Engineer: Let's start with the surface the binder covers. The target is a DUF2325 domain-containing protein from Lachnospiraceae, possibly just one domain of it, and the binder is a nanobody. What does the covered patch look like, given these two sequences?
Target: MSVVIVGGHDRMVSQYKKICKEHKCKVKVFTQMRADFCNQIGKPDAVILFTNTVSHKMVRCAVAEAEKNDAEIIRSHTSSQAALNKILSQICA
Starting nanobody: QVQLQESGGGLVQSGGSLRLSCAASRNISSFSALGWYRQAPGNQRELVASIYWSGSTNYVDSVKGRFTISRDIAENTVYLQMNSLNPEDTAVYYCKGSKWRYTGLVDYWGKGTQVTVSS

Modelled complex:
């Protein structure tokens, strides 16, 4: 499974990647808006939105790209390791 | 947008076999779960079998050893192989897919296909 994480904290990026690896998921992490963000999302199986840390512009773009590419979209108000583990357990079951 | 269409139902003698197919309009690898449900007249719709993204399966006790759920990702199709059928298996069989959307987990249902098992 390939996953894109949108949001979270910069300090957590290595932990997010470790958790995804433990679930055997490939991951890209975007914690901040970039000029090419929308183009870099690609065609993942799922997009994980940590809504507590993202701008409305990031949300709109991530949702639009996910819908266009038929990706699952999971939102979480929290961006903790526990939150990510719960999400991955649900979508990688 | 997401559409599921069942086929393969029909009339079969007790002890016979049928294979149900569920064609999806979207990539089935994008569903967290796919499954088969059935509903006999006067009864509630009940789970028959599920297959998860990982390929793990789950079956209701009454069909274990007789029914097999499988999928073909390349064909975007989920199957239910039904063997050793008996009249109690008579029902409308529904394909279900569960997918995470922005609003939450959403269930999608097919229209159903009739399976009738004669004694």
């Amino acid at each position: 499974m390939s996953v894109v994480i949108v949001g979270g904290h910069d300090r957590m990026v290595s932990q997010y990647k470790k958790i995804c690896k433990e679930h055997k998921c490939k991951v890209k992490v975007f914690t901040q808006m970039r000029a090419d963000f929308c183009n870099q999302i690609g065609k993942p199986d799922a997009v994980i939105l940590f809504t507590n840390t993202v701008s409305h512009k990031m949300v709109r773009c991530a949702v639009a790209e996910a819908e266009k590419n038929d990706a699952e979209i999971i939102r979480s108000h929290t961006s903790s390791q526990a939150a990510l583990n719960k999400i991955l357990s649900q979508i990688c079951a | 947008q997401v559409q599921l269409q069942e086929s393969g139902g029909g009339l079969v003698q007790s002890g016979g076999s049928l294979r149900l197919s569920c064609a999806a309009s979207r990539n089935i690898s994008s569903f967290s779960a796919l499954g088969w449900y059935r509903q006999a007249p006067g009864n509630q719709r009940e789970l028959v079998a599920s297959i998860y993204w990982s390929g793990s399966t789950n079956y209701v006790d009454s069909v274990k050893g007789r029914f097999t759920i499988s999928r073909d990702i390349a064909e975007n199709t989920v199957y239910l192989q039904m063997n050793s059928l008996n009249p109690e298996d008579t029902a409308v069989y529904y394909c279900k897919g569960s997918k995470w959307r922005y609003t939450g987990l959403v269930d999608y249902w097919g229209k159903g296909t009739q399976v009738t098992v004669s004694s």

Analyst: It has three kinds of ground. Acidic D70 sits in a loop that leads into the strand E72 to R75. Beside that strand is a greasy area formed by the target's L49, V59, V63 and I73. Third come the two chain ends, M1 and A93, with H23, K24 and C92 close by. All binding effects discussed here are calculated by models; nobody has measured them at the bench, and the structures are modelled too.

Engineer: How does the starting nanobody meet that patch?

Analyst: With all three of its variable loops, numbering residues straight along the chain. In CDR1, R26 packs against the target's D70, the S30 side chain hydrogen-bonds to D70, and the S32 backbone hydrogen-bonds to E72. In CDR2, W53 lies on M1, while S54 hydrogen-bonds to A93 through both its backbone and its side chain. In CDR3, K99 forms a salt bridge with D70, W100 runs along E72, I73 and I74, R101 pairs with E67, and Y102 covers the greasy area and reaches R75. This is the first reference.

Engineer: Take S32 in CDR1, beside the target's E72. What does S32Y do?

Analyst: It is predicted to be strongly damaging, so the starting design stays the reference. S32 offers a small side chain and a backbone hydrogen bond to E72. With Y32 the model no longer settles on a trustworthy arrangement, so no new contacts can be read. A likely reason is size: tyrosine is far bulkier than serine.

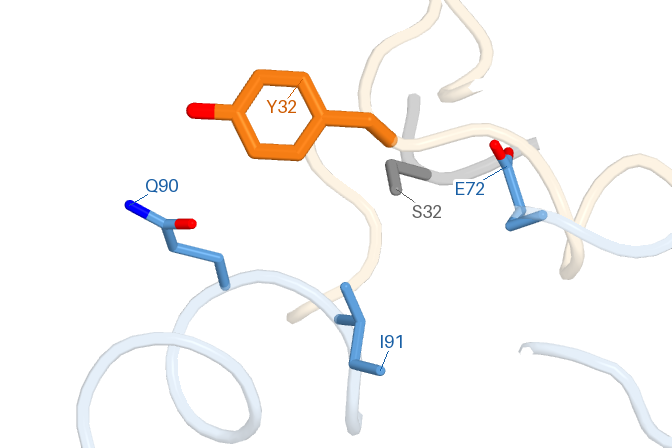
Close-up of S32Y, with the old side chain in gray, the new one in orange, and the target's E72, Q90 and I91 in blue. These views use one predicted model apiece and draw its polar contacts as dashes; a bond that most other predictions lack is treated as absent in the text.

Engineer: And W53 in CDR2, which rests on the target's M1? Consider W53T.

Analyst: Predicted binding is greatly reduced, and the reference is unchanged. Tryptophan gives a broad nonpolar surface against M1. Threonine is much smaller, and the loss of that surface may be why the predicted complex becomes uncertain. No contacts for T53 can be trusted here.

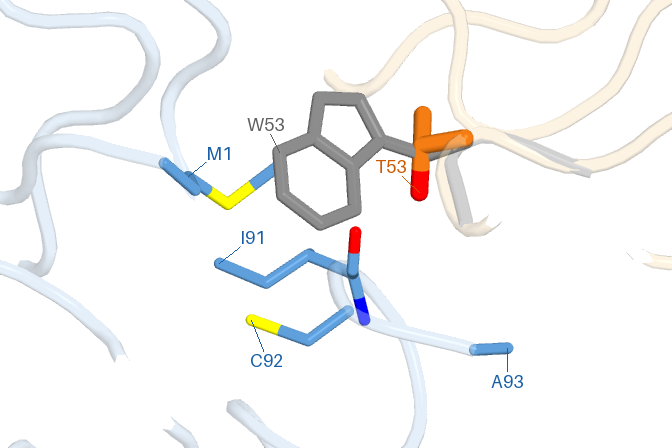
Close-up of W53T, laid onto the earlier design's pose, with the target's M1, I91, C92 and A93.

Engineer: Now a paired design: W53T together with S30H, where S30 is the CDR1 residue bonded to D70.

Analyst: The pair is predicted to improve binding and becomes the reference. H30 hydrogen-bonds to the target's D45, packs on it, and also bonds to the backbone of D70. T53 gives up M1 but hydrogen-bonds to the backbone of I91 and packs on C92, while the binder's Y52 now packs on A93. Since W53T alone is predicted to hurt, its value seems to depend on H30. Histidine's larger polar ring plausibly reaches more of the acidic loop than serine does, though S30H is not tested alone.

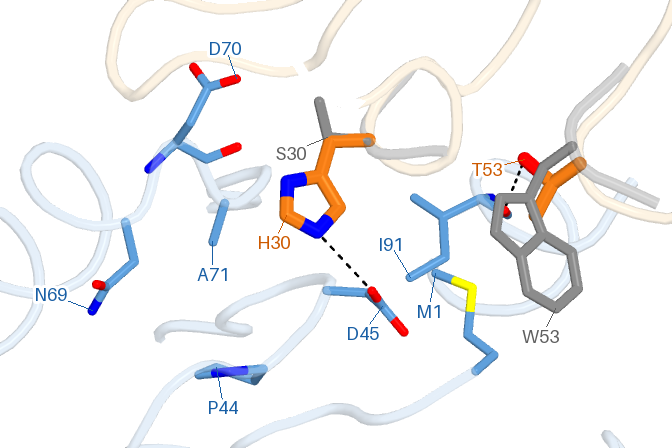
Close-up of S30H and W53T, with the target's M1, P44, D45, N69, D70, A71 and I91.

Engineer: From that reference, what happens with H30S and Y102E together? Y102 is the CDR3 residue on the greasy area.

Analyst: This design is expected to hurt binding badly, and the reference stands. H30S removes the contacts with D45, and Y102E puts a charged side chain where an aromatic one packs on L49, V63, I73 and R75. The model gives no dependable placement for either new residue. Both changes could plausibly do harm, a charge among nonpolar side chains especially, but the pair cannot divide the blame.

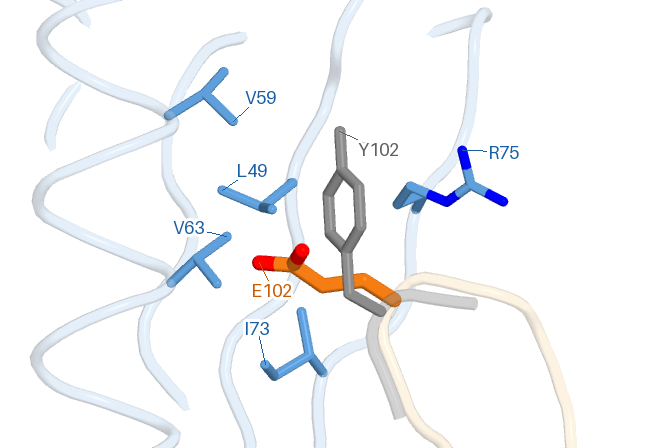
Close-up of Y102E, laid onto the earlier design's pose, with the target's L49, V59, V63, I73 and R75.

Engineer: Back to position 32, then. Is S32I any different from a tyrosine there?

Analyst: S32I is also predicted to be strongly damaging, so nothing carries forward. Isoleucine still has a backbone that could, in principle, bond to E72, yet the predicted pose loses its certainty. Isoleucine and tyrosine differ in shape and polarity but are both larger than serine, which again points to limited room.

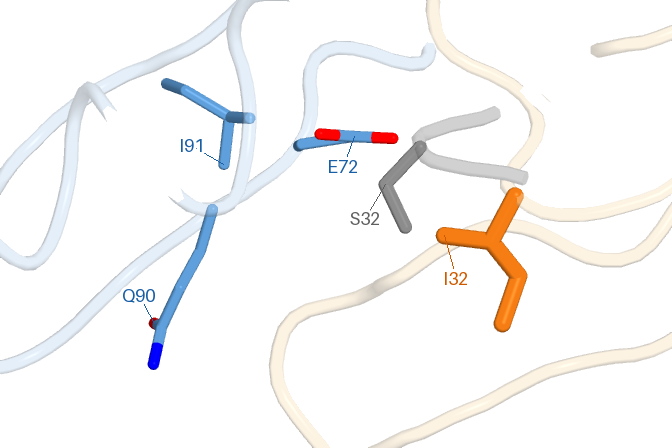
Close-up of S32I, with the target's E72, Q90 and I91.

Engineer: K99 in CDR3 faces the target's D70. What about K99L?

Analyst: Predicted binding drops sharply, and the reference keeps K99. Lysine makes a salt bridge with D70, hydrogen-bonds to its backbone and packs on it. Leucine is of comparable size but has no charge and cannot hydrogen-bond through its side chain. Losing the charge match with D70 is the likely cause, although the model shows no reliable contacts for L99 itself.

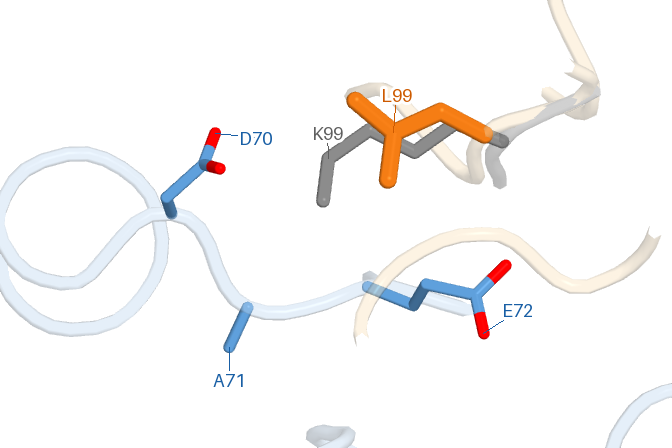
Close-up of K99L, laid onto the earlier design's pose, with the target's D70, A71 and E72.

Engineer: R26, at the start of CDR1, also packs on D70. How does R26N fare?

Analyst: It is predicted to be advantageous, and N26 joins the reference. Arginine only packs against D70, whereas asparagine packs there and adds a hydrogen bond to it. So a positive charge is not essential at this spot; a compact polar side chain seems to serve D70 better.

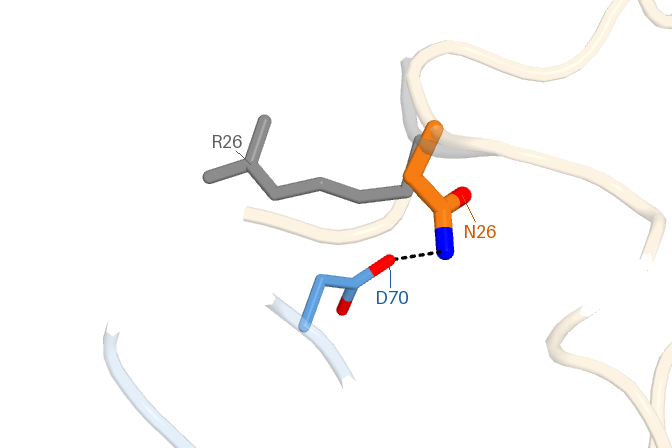
Close-up of R26N, with the target's D70.

Engineer: T103 follows Y102 in CDR3. What does T103S change?

Analyst: It is predicted to be tolerated, with binding about the same, so the reference keeps T103. Threonine makes only slight contact with the target's R75, and serine does likewise. The two are similar small hydroxyl residues, so little difference is to be expected.

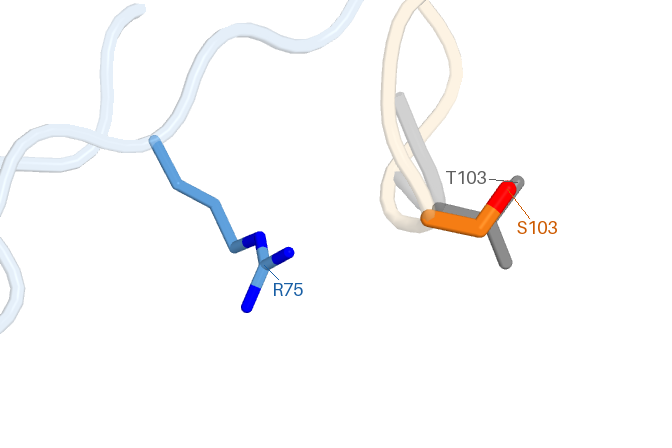
Close-up of T103S, with the target's R75.

Engineer: S54 in CDR2 bonds to the target's A93. Consider S54D.

Analyst: This replacement is predicted to impair binding severely, and S54 remains in the reference. Serine's side chain bonds to the backbone of A93, alongside a backbone-to-backbone bond. With D54 the pose is no longer dependable. One possible reason is charge: A93 ends the modelled chain, and a chain end normally carries a negative charge, which would repel aspartate.

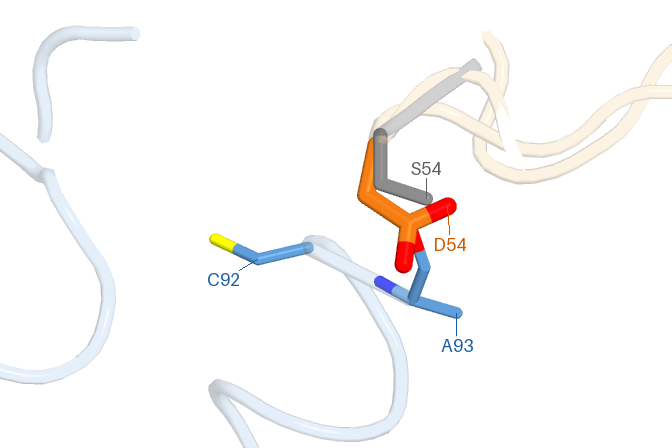
Close-up of S54D, laid onto the earlier design's pose, with the target's C92 and A93.

Engineer: Same position, opposite charge: S54R?

Analyst: S54R is expected to help, and it enters the reference. The backbone-to-backbone bond with A93 survives. The arginine side chain now hydrogen-bonds to the backbones of H23 and K24 and packs on K24, C92 and A93. Its length and hydrogen-bonding capacity probably let it engage more of the target than serine can, even with K24's like charge nearby.

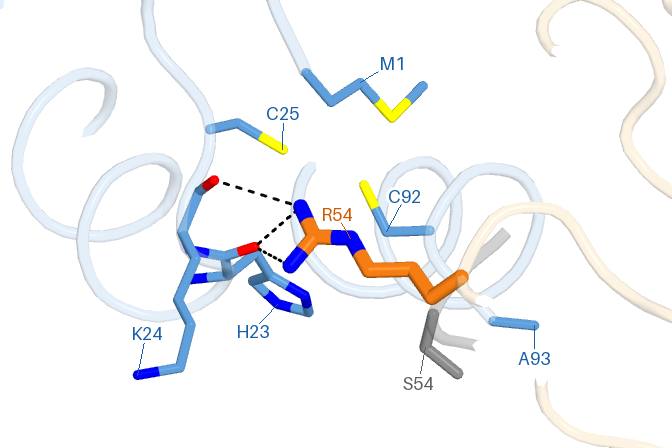
Close-up of S54R, with the target's M1, H23, K24, C25, C92 and A93.

Engineer: Next, S32R with T103A. In the current reference, what does S32 do?

Analyst: The pair is predicted to be strongly damaging, so the reference is kept. S32 now bonds to E72 through its side chain as well as its backbone, and T103 still makes only slight contact with R75. Neither new residue has a trustworthy placement. Arginine's opposite charge to E72 evidently does not save this design; its bulk may be the problem, but T103A is not tested separately.

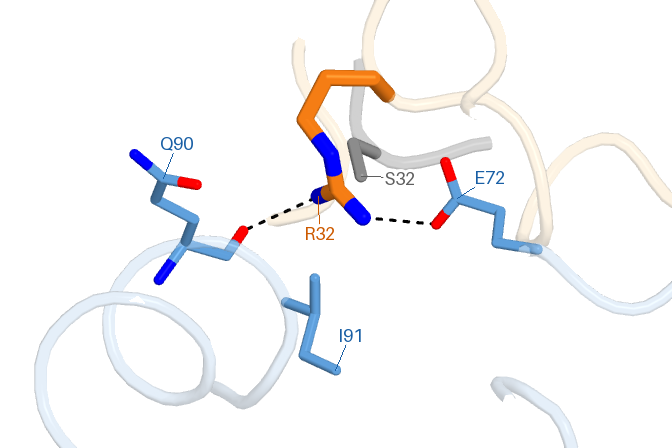
Close-up of S32R, with the target's E72, Q90 and I91.

Engineer: And R54F, which swaps the new arginine for an aromatic ring?

Analyst: Predicted binding is much reduced, and R54 stays. Here the new contacts can be read: F54 packs on the target's M1 and C92 and keeps the backbone bond with A93. What disappears is the side-chain hydrogen bonding to the backbones of H23 and K24. Phenylalanine cannot make such bonds, so packing alone appears to be a poor exchange.

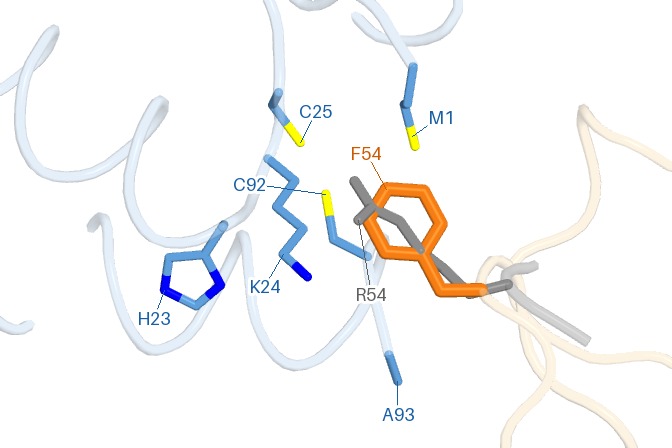
Close-up of R54F, with the target's M1, H23, K24, C25, C92 and A93.

Engineer: S32N is a milder change, polar for polar. Does it do better?

Analyst: No, it is predicted to impair binding severely, and S32 remains. Asparagine can hydrogen-bond, so polarity alone is not enough beside E72. It is still larger than serine, which fits the idea of a tight spot. The model places N32 without any certainty, so this remains an inference.

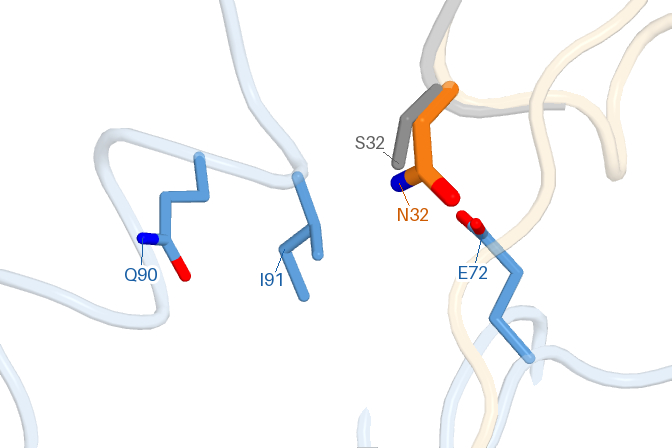
Close-up of S32N, laid onto the earlier design's pose, with the target's E72, Q90 and I91.

Engineer: What about R54V, a small nonpolar side chain near A93?

Analyst: It is expected to hurt a great deal, leaving the reference as it is. Valine is too short to replace arginine's reach toward H23 and K24, and its side chain has nothing to hydrogen-bond with. The predicted complex loses its definition, so no contacts stand in for those lost.

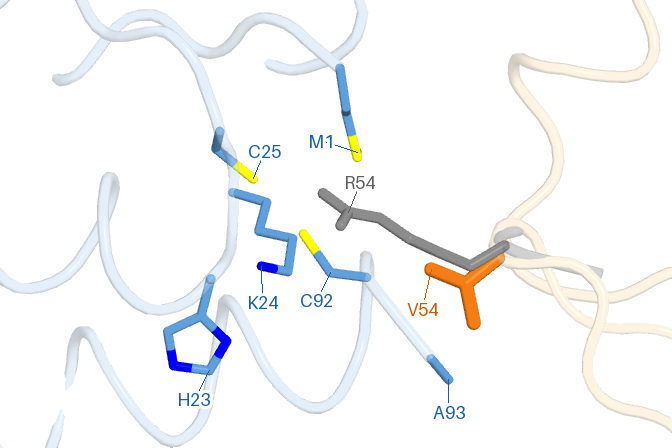
Close-up of R54V, laid onto the earlier design's pose, with the target's M1, H23, K24, C25, C92 and A93.

Engineer: Now S32E and Y102I together.

Analyst: The design is predicted to be strongly damaging, and both original residues stay. E32 would place a negative charge near the target's E72, also negative. I102 keeps some greasy character but loses tyrosine's aromatic ring over L49, V59, V63, I73 and R75. Either could plausibly contribute; the pair does not say which matters more, and no firm pose emerges.

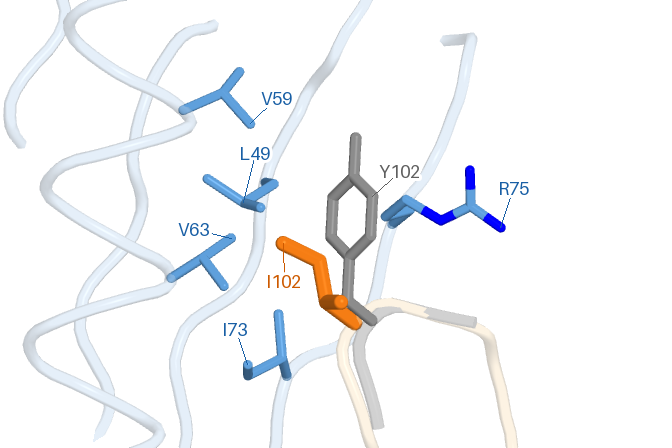
Close-up of Y102I, laid onto the earlier design's pose, with the target's L49, V59, V63, I73 and R75.

Engineer: And S56G with Y102S? S56 is a CDR2 residue near A93.

Analyst: Predicted binding is again greatly reduced, so the reference holds. S56 makes only slight contact with A93, and G56 makes none that lasts. S102 keeps the backbone bond to R75 and some packing on I73, but tyrosine's cover over L49, V59 and V63 is gone. R54 also loses its bond to K24's backbone and its packing on K24. The lost nonpolar contact is a reasonable suspect, though the two replacements are not separated.

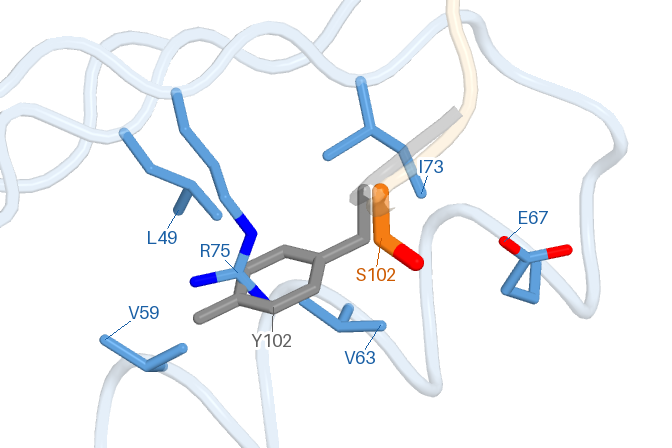
Close-up of Y102S, with the target's L49, V59, V63, E67, I73 and R75.

Engineer: N27I with R101N, then. Both residues sit near acidic parts of the target.

Analyst: That pair is predicted to be strongly damaging, and neither replacement is carried forward. In the reference, N27 only grazes D70, and R101 lightly touches E67 and I73, without the salt bridge to E67 seen at the start. Such faint contacts do not explain so large a loss. The model offers no reliable pose to clarify it.

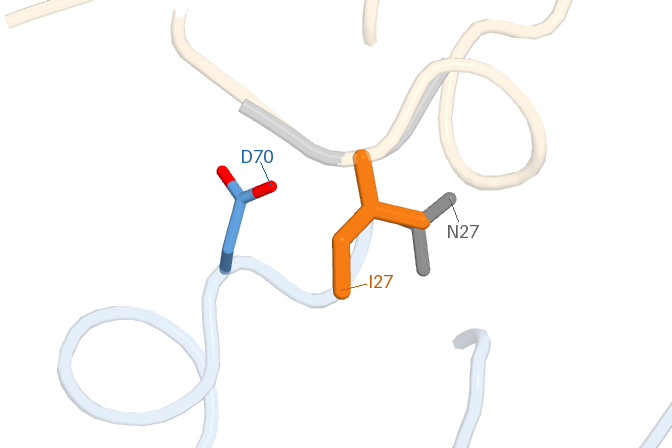
Close-up of N27I, laid onto the earlier design's pose, with the target's D70.

Engineer: N27K with R54L?

Analyst: This one is also expected to hurt severely, so the reference is unchanged. K27 brings a positive charge toward the target's D70, but any benefit does not rescue the design. L54 cannot hydrogen-bond through its side chain to the backbones of H23 and K24, a shortcoming shared with phenylalanine and valine. That makes R54L a plausible culprit, but N27K is not tested apart from it.

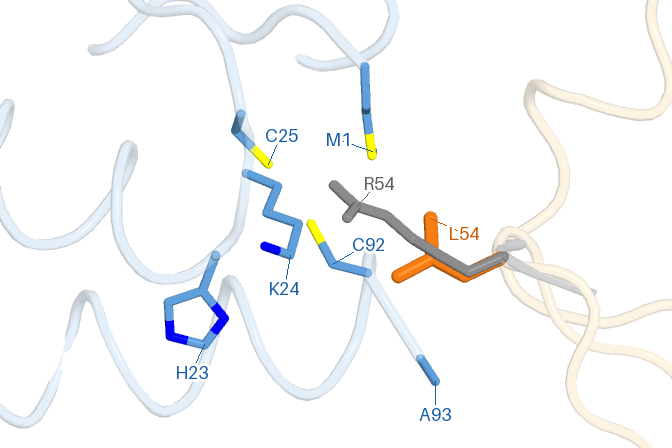
Close-up of R54L, laid onto the earlier design's pose, with the target's M1, H23, K24, C25, C92 and A93.

Engineer: So which design is the overall best, and how does it differ from the start?

Analyst: It is the reference carrying R26N, S30H, W53T and S54R. Its predicted binding is greatly improved over the starting nanobody, and the model is moderately confident in the interface.
Final nanobody: QVQLQESGGGLVQSGGSLRLSCAASNNISHFSALGWYRQAPGNQRELVASIYTRGSTNYVDSVKGRFTISRDIAENTVYLQMNSLNPEDTAVYYCKGSKWRYTGLVDYWGKGTQVTVSS

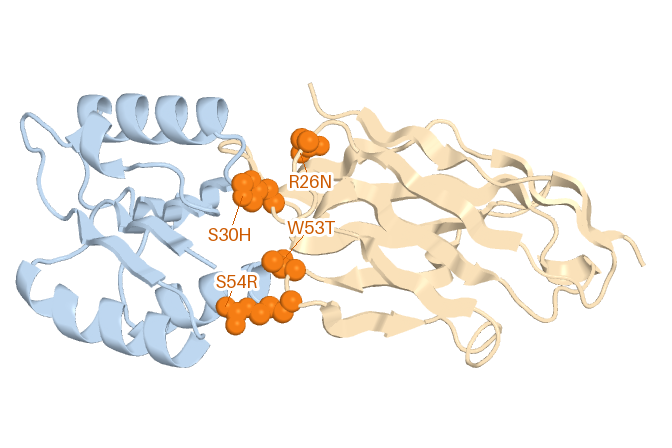
The whole final complex, with the target in pale blue, the binder in pale orange, and the side chains that differ from the start as orange spheres.

Engineer: What does this target want from a binder?

Analyst: The predictions favor polar and positive side chains around the acidic loop. K99 pairs with the target's D70, and leucine there is costly. N26 suits D70 better than arginine, and H30 reaches both D45 and D70.

Beside E72, the predictions favor serine at position 32. Tyrosine, isoleucine and asparagine each fail there alone, and designs with arginine or glutamate fail in pairs. A small side chain that can hydrogen-bond looks safest.

Near the chain ends, position 54 favors a long side chain that hydrogen-bonds to the backbones of H23 and K24. Arginine improves on serine, while aspartate, phenylalanine and valine are each strongly unfavorable; leucine fails too, but only in a pair. T53 works alongside H30 and not without it, so those two are best kept together.

On the greasy area, Y102 appears to want a broad aromatic side chain. Every design that replaces it, with glutamate, isoleucine or serine, is predicted to do badly, but always with a second change, so that lesson is less secure. W100 makes extensive contacts along the strand and is never varied, so its importance is only inferred. T103 accepts serine; positions 27, 56 and 101 remain unresolved.

The things to avoid, then, are bulk at 32, a negative or purely nonpolar side chain at 54, and losing the positive charge at 99.